# Side-chain swaps in a minibinder against 8-oxo-dGTP diphosphatase

The target is 8-oxo-dGTP diphosphatase from Bacillales: MYKYTICFIEQGDKLLLLNRDRPPAMGLWNGVGGKLEAGETPLAGVKREVVEETGLSLANFRYCGIVSWEVDQEDNGGMYVFRVSVPEHIKLNTPLRIDEGVLEWKDKSWVLGKGNHGMGVIIPNYLPAVLAGEACYEHRCIIDNNQLKSYEAIPISSDVDTLHAVIQASL

Our starting design is a 68-residue minibinder: MEKKEASLKLILDDGKFYVKFRGEYYSFKPGETPEELLERVKKVMDEAGYKTEAFEFIFKAFIRIINQ

Predicted structure:
């Protein structure tokens, strides 16, 4: 069902975001992440992607749930959502050019700010809840004509590896 | 007693906004501001034993997005 991960990397009042050079979300600010490899758990995949894209080997990734979307009644997708904090003594200088695009620390106030179109139309719906607490949700977004039509947040289990196995078996 | 996380749905249907909580629908009363509706639903959730912090962020984000 879900083949992708996204991670919101925090340090203090900032998020480390990637402005992608290629689809999906080309030219928009996004979390760090990517496609799961065959047999890879969501936790293993997000850790790998963070190291590959940022060079940071971090601990204590927190699973925040899943985001799913339906766009124009045609395009369906979803991914596993994670958070992780960078310890204050570790510094990563940005902007940083990588193969996937440009990494940059962005203020959370800018990311969540009114009128910010730089995050696309999906992330602004669920990111406030991801940053607000420790609960895991399924965030369901229905978008039609580039407008949010409904958003549903459903509490789900924090056991991401078991959920992933169940989803794979039901395909 | 610890409070629970709610299952919530926010809907924009034919220009009308609704919050769905525990099978009940909440919409604007005449002259009600978004802030007033938010607080009204938060009170219902709190009295029912649910945490309201995630709802507040979700509500504000949805209202911002549907208003552009």

The target site combines a helical surface, including Pro124, Asn125, Pro128 and Ala129, with a strand running from Gln147 to Pro155 and nearby loops. Every residue we name above position 100 belongs to the target, and the rest belong to the binder. Structures and binding effects here are model predictions, so experiments could show otherwise.

## 1. F62W

Problem: The starting design has no reliably modelled placement, so we cannot say what Phe62, in its second helix, touches. Does F62W impair binding?

Solution: No, predicted binding improves, and this variant becomes our working design, the one to beat. Trp62 rests against target Leu148 and Tyr151 and hydrogen-bonds to the Asn125 backbone. The indole's hydrogen-bond donor, which phenylalanine lacks, may help settle the helix.

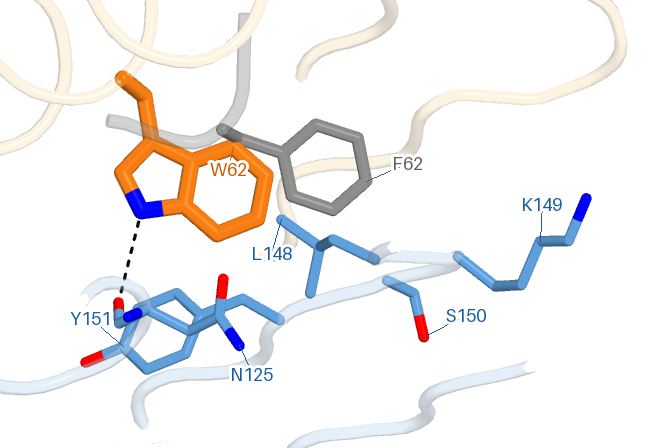
F62W near target Asn125, Leu148 and Tyr151, with the old side chain gray, the new one orange and target residues blue. These views use one predicted model apiece and draw its polar contacts as dashes; the discussion ignores those that don't recur across predictions.

## 2. W62V

Problem: Binder Trp62 bridges target Asn125, Leu148 and Tyr151. If W62V were made, would binding suffer?

Solution: Yes, it is predicted to suffer, so Trp62 stays. Valine still meets Leu148 and Tyr151 but loses the hydrogen bond. It probably fills the space poorly, and new contacts from binder Arg64 to target Leu112 and Lys114 do not compensate.

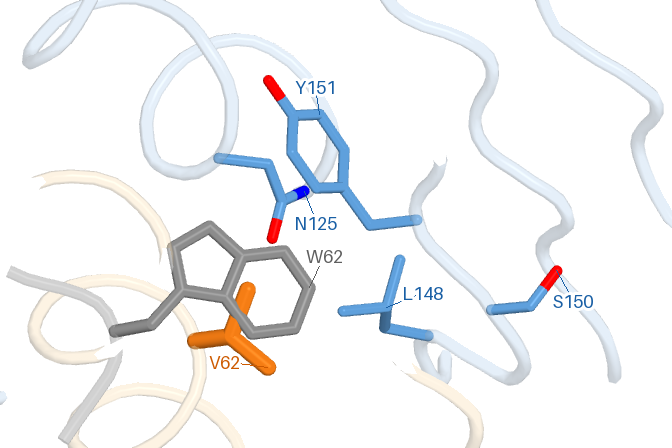
W62V beside target Asn125, Leu148 and Tyr151.

## 3. I65M

Problem: Further along the helix, Ile65 only grazes target Pro124. Is I65M predicted to strengthen or weaken binding?

Solution: Neither; predicted binding stays about the same, and we keep Ile65. Methionine lies against target Leu112 and Pro124, but its flexibility may offset the added contact.

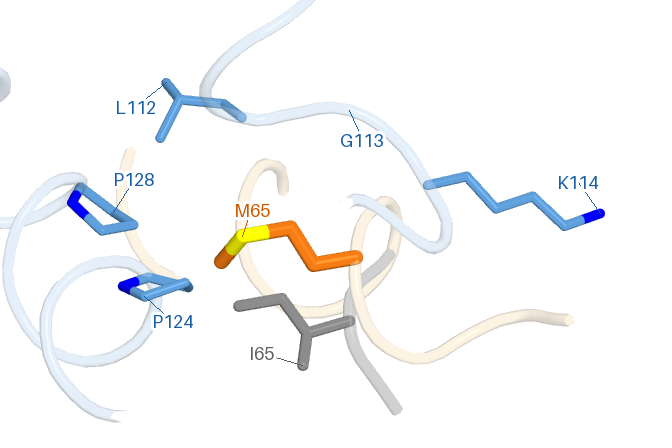
I65M near target Leu112 and Pro124.

## 4. W62M

Problem: Methionine offers a flexible chain where Trp62 presents rings to target Leu148 and Tyr151. Is the W62M variant a stronger binder than the working design?

Solution: No, it is predicted to be weaker, and we discard it. Its placement is uncertain, but hydrophobicity alone seems insufficient here.

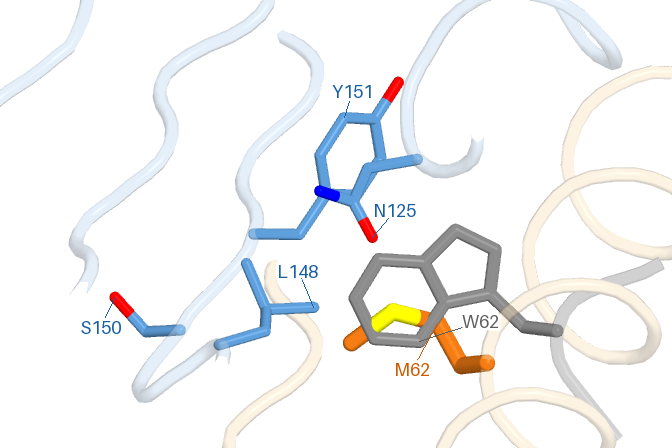
W62M with target Asn125, Leu148 and Tyr151.

## 5. L12D/R64E

Problem: Leu12, in the binder's first strand, pairs its backbone with target Lys149, while helical Arg64 brushes target Leu112 and Lys114. Would adopting L12D/R64E improve our design?

Solution: No, this is a predicted setback with no dependable placement, so neither swap stays. Aspartate might destabilize the strand, or the charge reversal at 64 might be unfavorable; we cannot separate their effects.

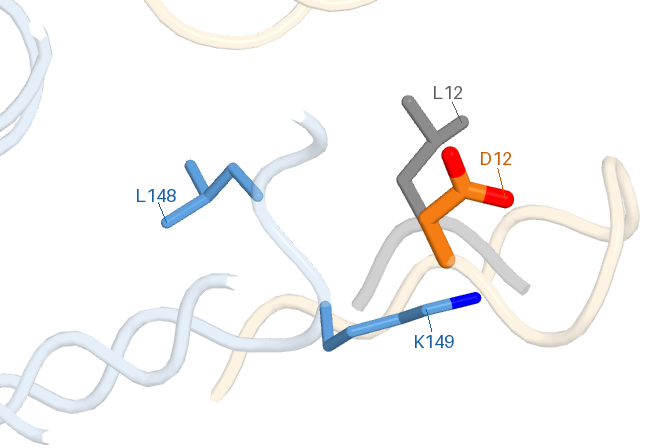
L12D beside target Leu148 and Lys149.

## 6. A6T

Problem: Ala6, in a binder loop, lightly touches target Tyr137, Ala153 and Pro155. Does A6T impair binding?

Solution: Yes, predicted binding is impaired, and Ala6 remains. The complex is too uncertain to give contacts, though a branched side chain may crowd this spot.

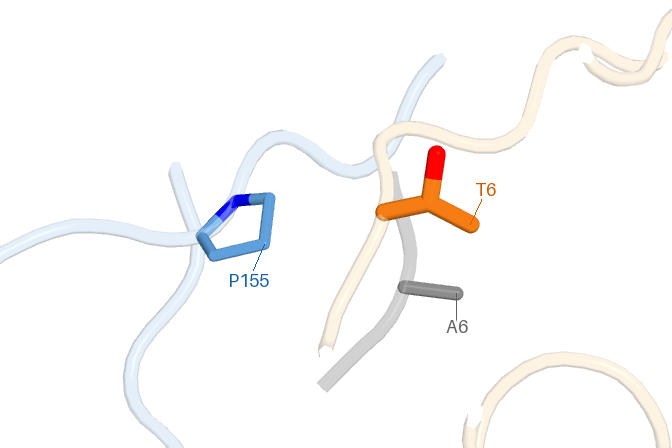
A6T near target Pro155.

## 7. W62Q

Problem: Trp62 donates a hydrogen bond to the backbone of target Asn125, and glutamine also carries a donor. If W62Q were made, would binding suffer?

Solution: Yes, predicted binding suffers greatly, so we keep tryptophan. No trustworthy placement emerges. A polar amide is presumably a poor substitute for an aromatic face against target Leu148 and Tyr151.

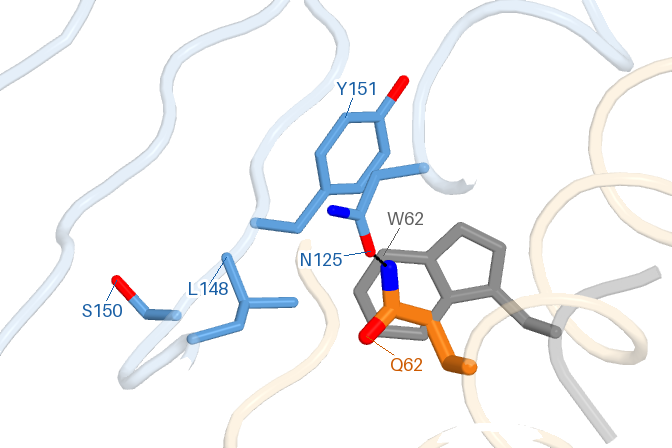
W62Q among target Asn125, Leu148 and Tyr151.

## 8. L8Y/I58H

Problem: Strand residue Leu8 pairs its backbone with target Ala153, and helix residue Ile58 leans on target Ala129. Is L8Y/I58H predicted to strengthen or weaken binding?

Solution: It is predicted to strengthen it greatly, and both swaps enter the working design. Tyr8 keeps the pairing and adds packing against target Tyr151 and Ala153. His58 contacts target Pro128, Ala129 and Tyr151 and hydrogen-bonds to the Asn125 backbone. Binder Ser7 also gains a hydrogen bond to the Ala153 backbone, and binder Phe57 meets target Leu112. Strand and helix both appear better seated, though this comparison cannot divide the credit.

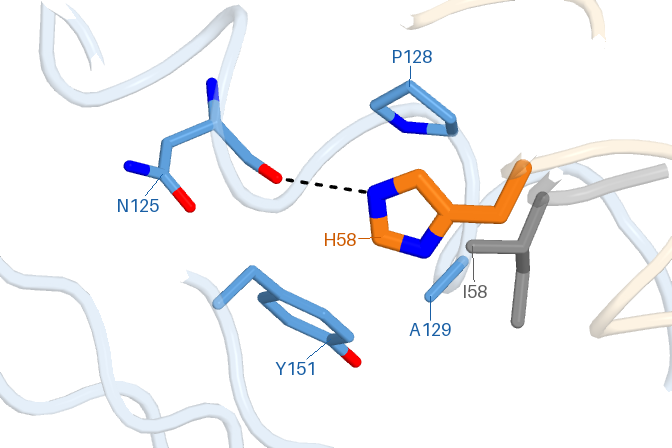
I58H with target Asn125, Pro128, Ala129 and Tyr151.

## 9. A54K

Problem: Ala54, in the binder's second helix, just reaches target Ala132 and Tyr137. Is the A54K variant a stronger binder than the working design?

Solution: No, it is predicted to be far weaker, so Ala54 stays. The binder can no longer be placed reliably, perhaps because a long, charged side chain cannot fit this close approach.

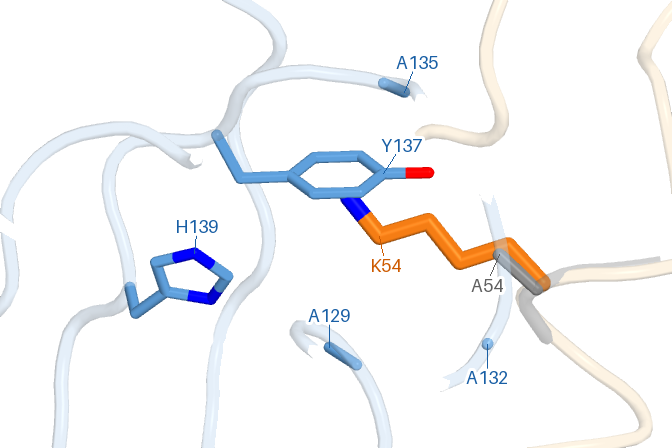
A54K laid onto the earlier design's pose, near target Ala129, Ala132 and Tyr137.

## 10. F57L

Problem: Phe57, on the same helix, lies across target Leu112, Pro128 and Ala132. Would moving to F57L improve our design?

Solution: Yes, it is a predicted improvement, and we carry it forward. Leu57 sits against target Pro128 and Ala129. Binder Leu10 now meets target Tyr151, binder Ala54 meets target Tyr137, and His58 moves its hydrogen bond from Asn125 to Tyr151. Meanwhile, Tyr8 loses its packing with Tyr151, and His58 with Pro128. The smaller side chain may let the whole interface settle more favorably.

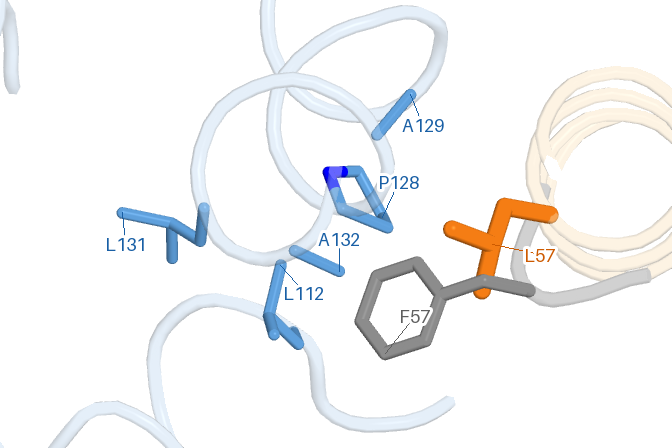
F57L near target Leu112, Pro128, Ala129 and Ala132.

## 11. Y8M/H58Y

Problem: Tyr8 pairs with and rests on target Ala153; His58 touches target Ala129 and hydrogen-bonds to Tyr151. Does Y8M/H58Y impair binding?

Solution: No, predicted binding is about the same, and the working design stands. Met8 retains only the backbone pairing, while Tyr58 contacts Tyr151 and Ala153 without the hydrogen bond. Ser7 loses its bond to Ala153, and Leu57 leaves Ala129. The larger ring at 58 may compensate for these losses.

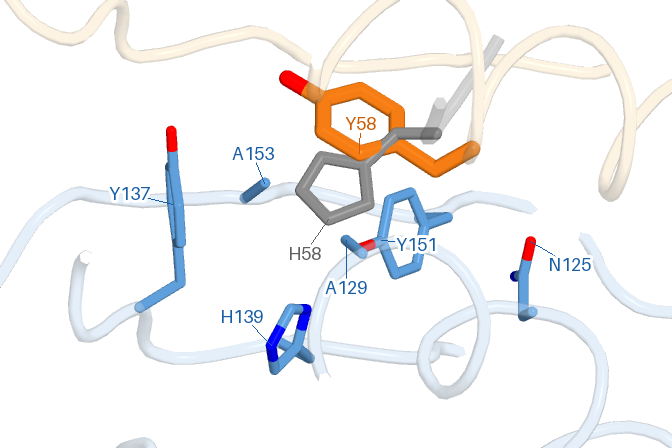
H58Y with target Ala129, Tyr151 and Ala153.

## 12. A6L

Problem: Loop residue Ala6 still skims target Tyr137, Ala153 and Pro155. If A6L were made, would binding suffer?

Solution: Yes, predicted binding suffers badly, and we retain alanine. As with threonine, the binder's position becomes uncertain, suggesting little room for a larger side chain.

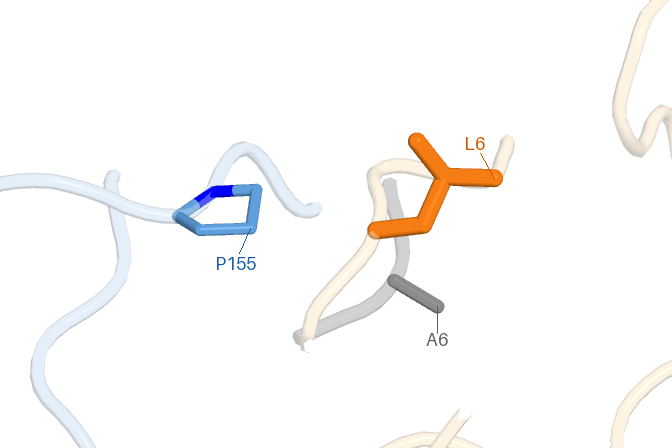
A6L beside target Pro155.

## 13. Y8L

Problem: Tyr8 meets target Ala153 through both backbone and side chain. Is Y8L, which restores the starting residue, predicted to strengthen or weaken binding?

Solution: It is predicted to weaken it sharply, leaving no reliable placement, so Tyr8 stays. This single swap shows that tyrosine matters in the present design, possibly by covering Ala153. Methionine is tolerated alongside Tyr58, which may supply that contact instead.

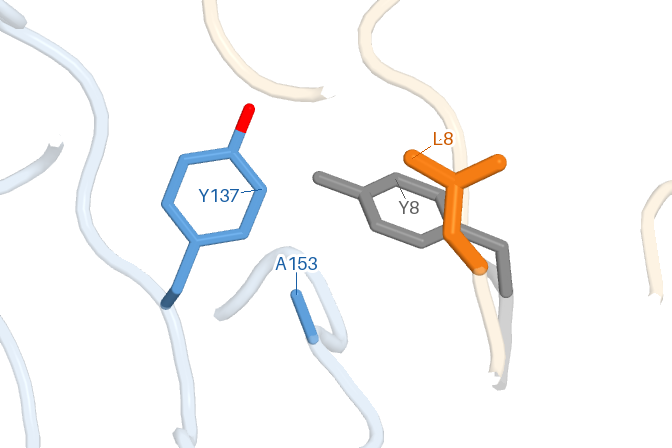
Y8L near target Tyr137 and Ala153.

## 14. E5S

Problem: Glu5, in a binder loop, touches target Ala135 and Pro155 and hydrogen-bonds to Tyr137. Is the E5S variant a stronger binder than the working design?

Solution: No, it is predicted to be equivalent, and we keep Glu5. Serine retains only the Pro155 contact, so the other interactions probably contribute little.

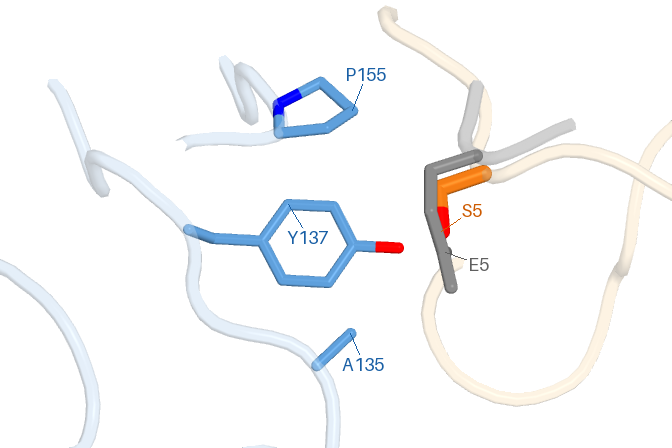
E5S with target Ala135, Tyr137 and Pro155.

## 15. W62F

Problem: Trp62 now lies against target Leu148, Ser150 and Tyr151, without its earlier bond to Asn125. Would taking W62F improve our design?

Solution: Yes, an improvement is predicted, and Phe62 returns to the working design. It touches the same residues, so contacts alone do not explain the gain. With the indole's hydrogen bond gone, a smaller ring may fit better. Notice that the preferred aromatic changes as the surrounding design changes.

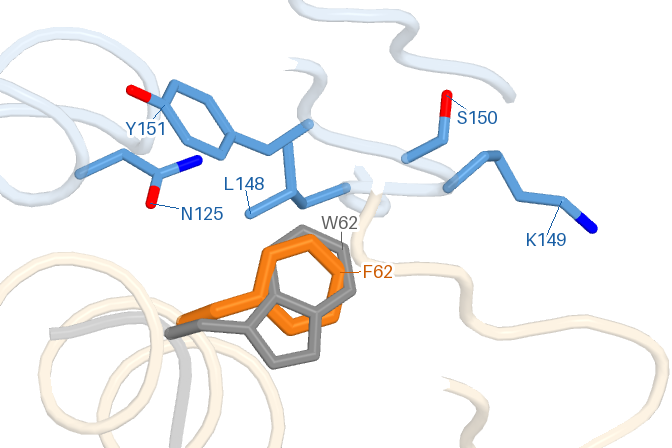
W62F beside target Leu148, Ser150 and Tyr151.

## 16. I65L

Problem: Ile65 now nestles among target Val121, Pro124, Asn125 and Leu148. Does I65L impair binding?

Solution: No, predicted binding is left intact, though with no gain Ile65 stays. Leucine reaches the same partners, suggesting that this patch is indifferent to where the side chain branches.

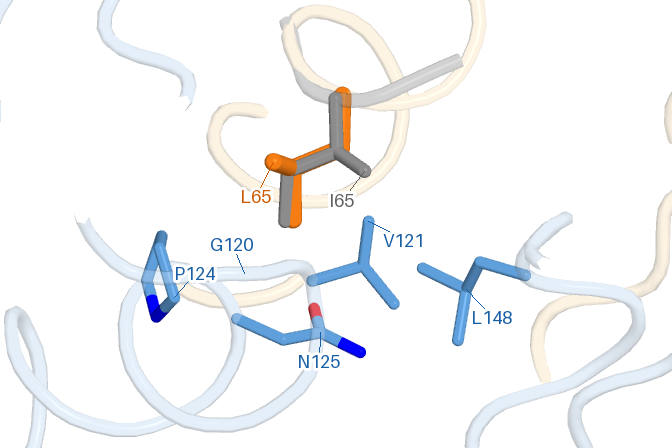
I65L among target Val121, Pro124, Asn125 and Leu148.

## 17. I65Y

Problem: Consider a ring in that same largely nonpolar patch around Ile65. If I65Y were made, would binding suffer?

Solution: No, it is expected to hold steady, and the working design is unchanged. Tyr65 keeps target Val121 and Leu148 and hydrogen-bonds to the Leu148 backbone, but leaves Pro124 and Asn125. Binder Lys9 gains contact with target Ser150, while binder Gln68 loses its bond to target Gly115. These changes may cancel.

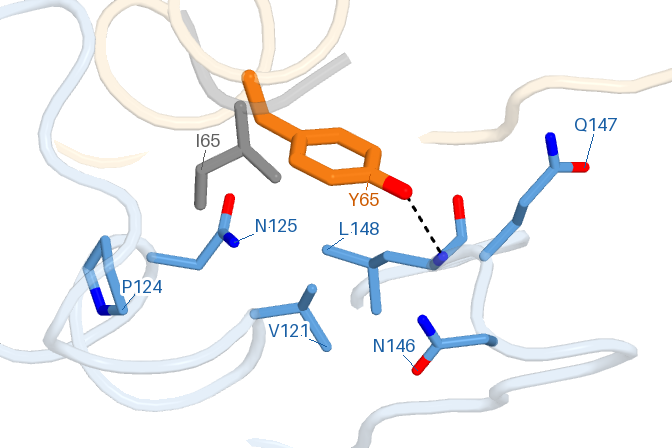
I65Y near target Val121, Pro124, Asn125 and Leu148.

## 18. Q68M

Problem: Gln68, at the binder's tail, touches target Gly115 and hydrogen-bonds to the backbones of Gly115 and Asn116. Is Q68M predicted to strengthen or weaken binding?

Solution: Neither; predicted binding hardly moves, and Gln68 remains. Methionine rests against target Gly115 and His117 without those bonds, which may be worth little at a flexible chain end.

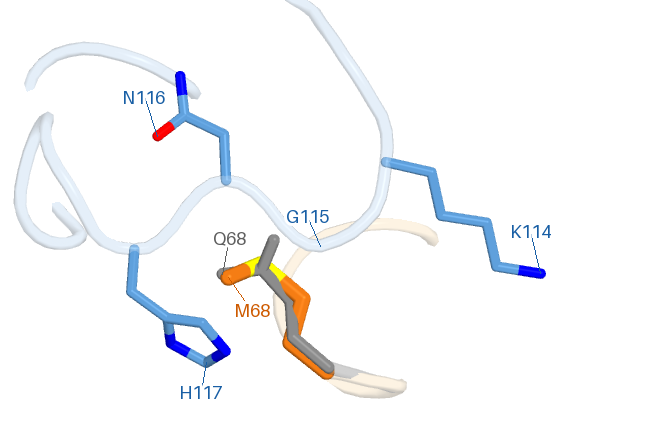
Q68M with target Gly115, Asn116 and His117.

## What this target wants

The best design carries L8Y/F57L/I58H and is predicted to bind far better than the start, with a confidently modelled interface: MEKKEASYKLILDDGKFYVKFRGEYYSFKPGETPEELLERVKKVMDEAGYKTEAFELHFKAFIRIINQ

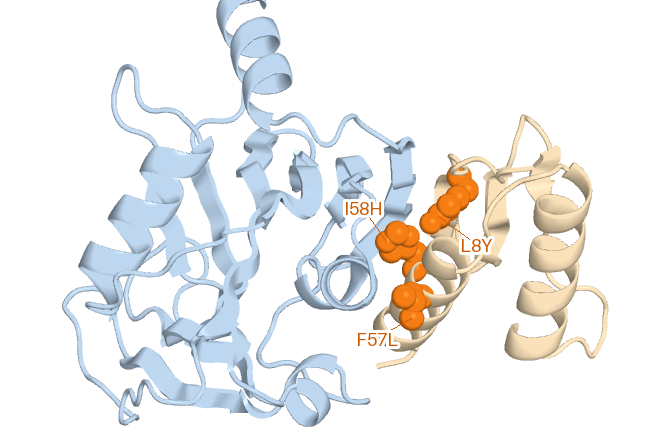
The final complex, with the target pale blue, the binder pale orange and side chains that differ from the start as orange spheres.

The predictions favor a binder that presents a strand and a helix together. Binder positions 8, 10 and 12 pair their backbones with target Ala153, Tyr151 and Lys149. Tyrosine suits position 8, although Met8 combined with Tyr58 does about as well.

On the helix, they favor leucine over phenylalanine at 57, against target Pro128 and Ala129, with histidine at 58 reaching Tyr151. Position 62 needs an aromatic ring against target Leu148 and Tyr151, preferably phenylalanine in the final setting. Position 65 accepts several large, mostly hydrophobic side chains, and positions 5 and 68 tolerate losing their hydrogen bonds.

The predictions argue against enlarging Ala6, putting lysine at 54, returning leucine to 8, using valine, methionine or glutamine at 62, and introducing acidic residues at 12 and 64 together.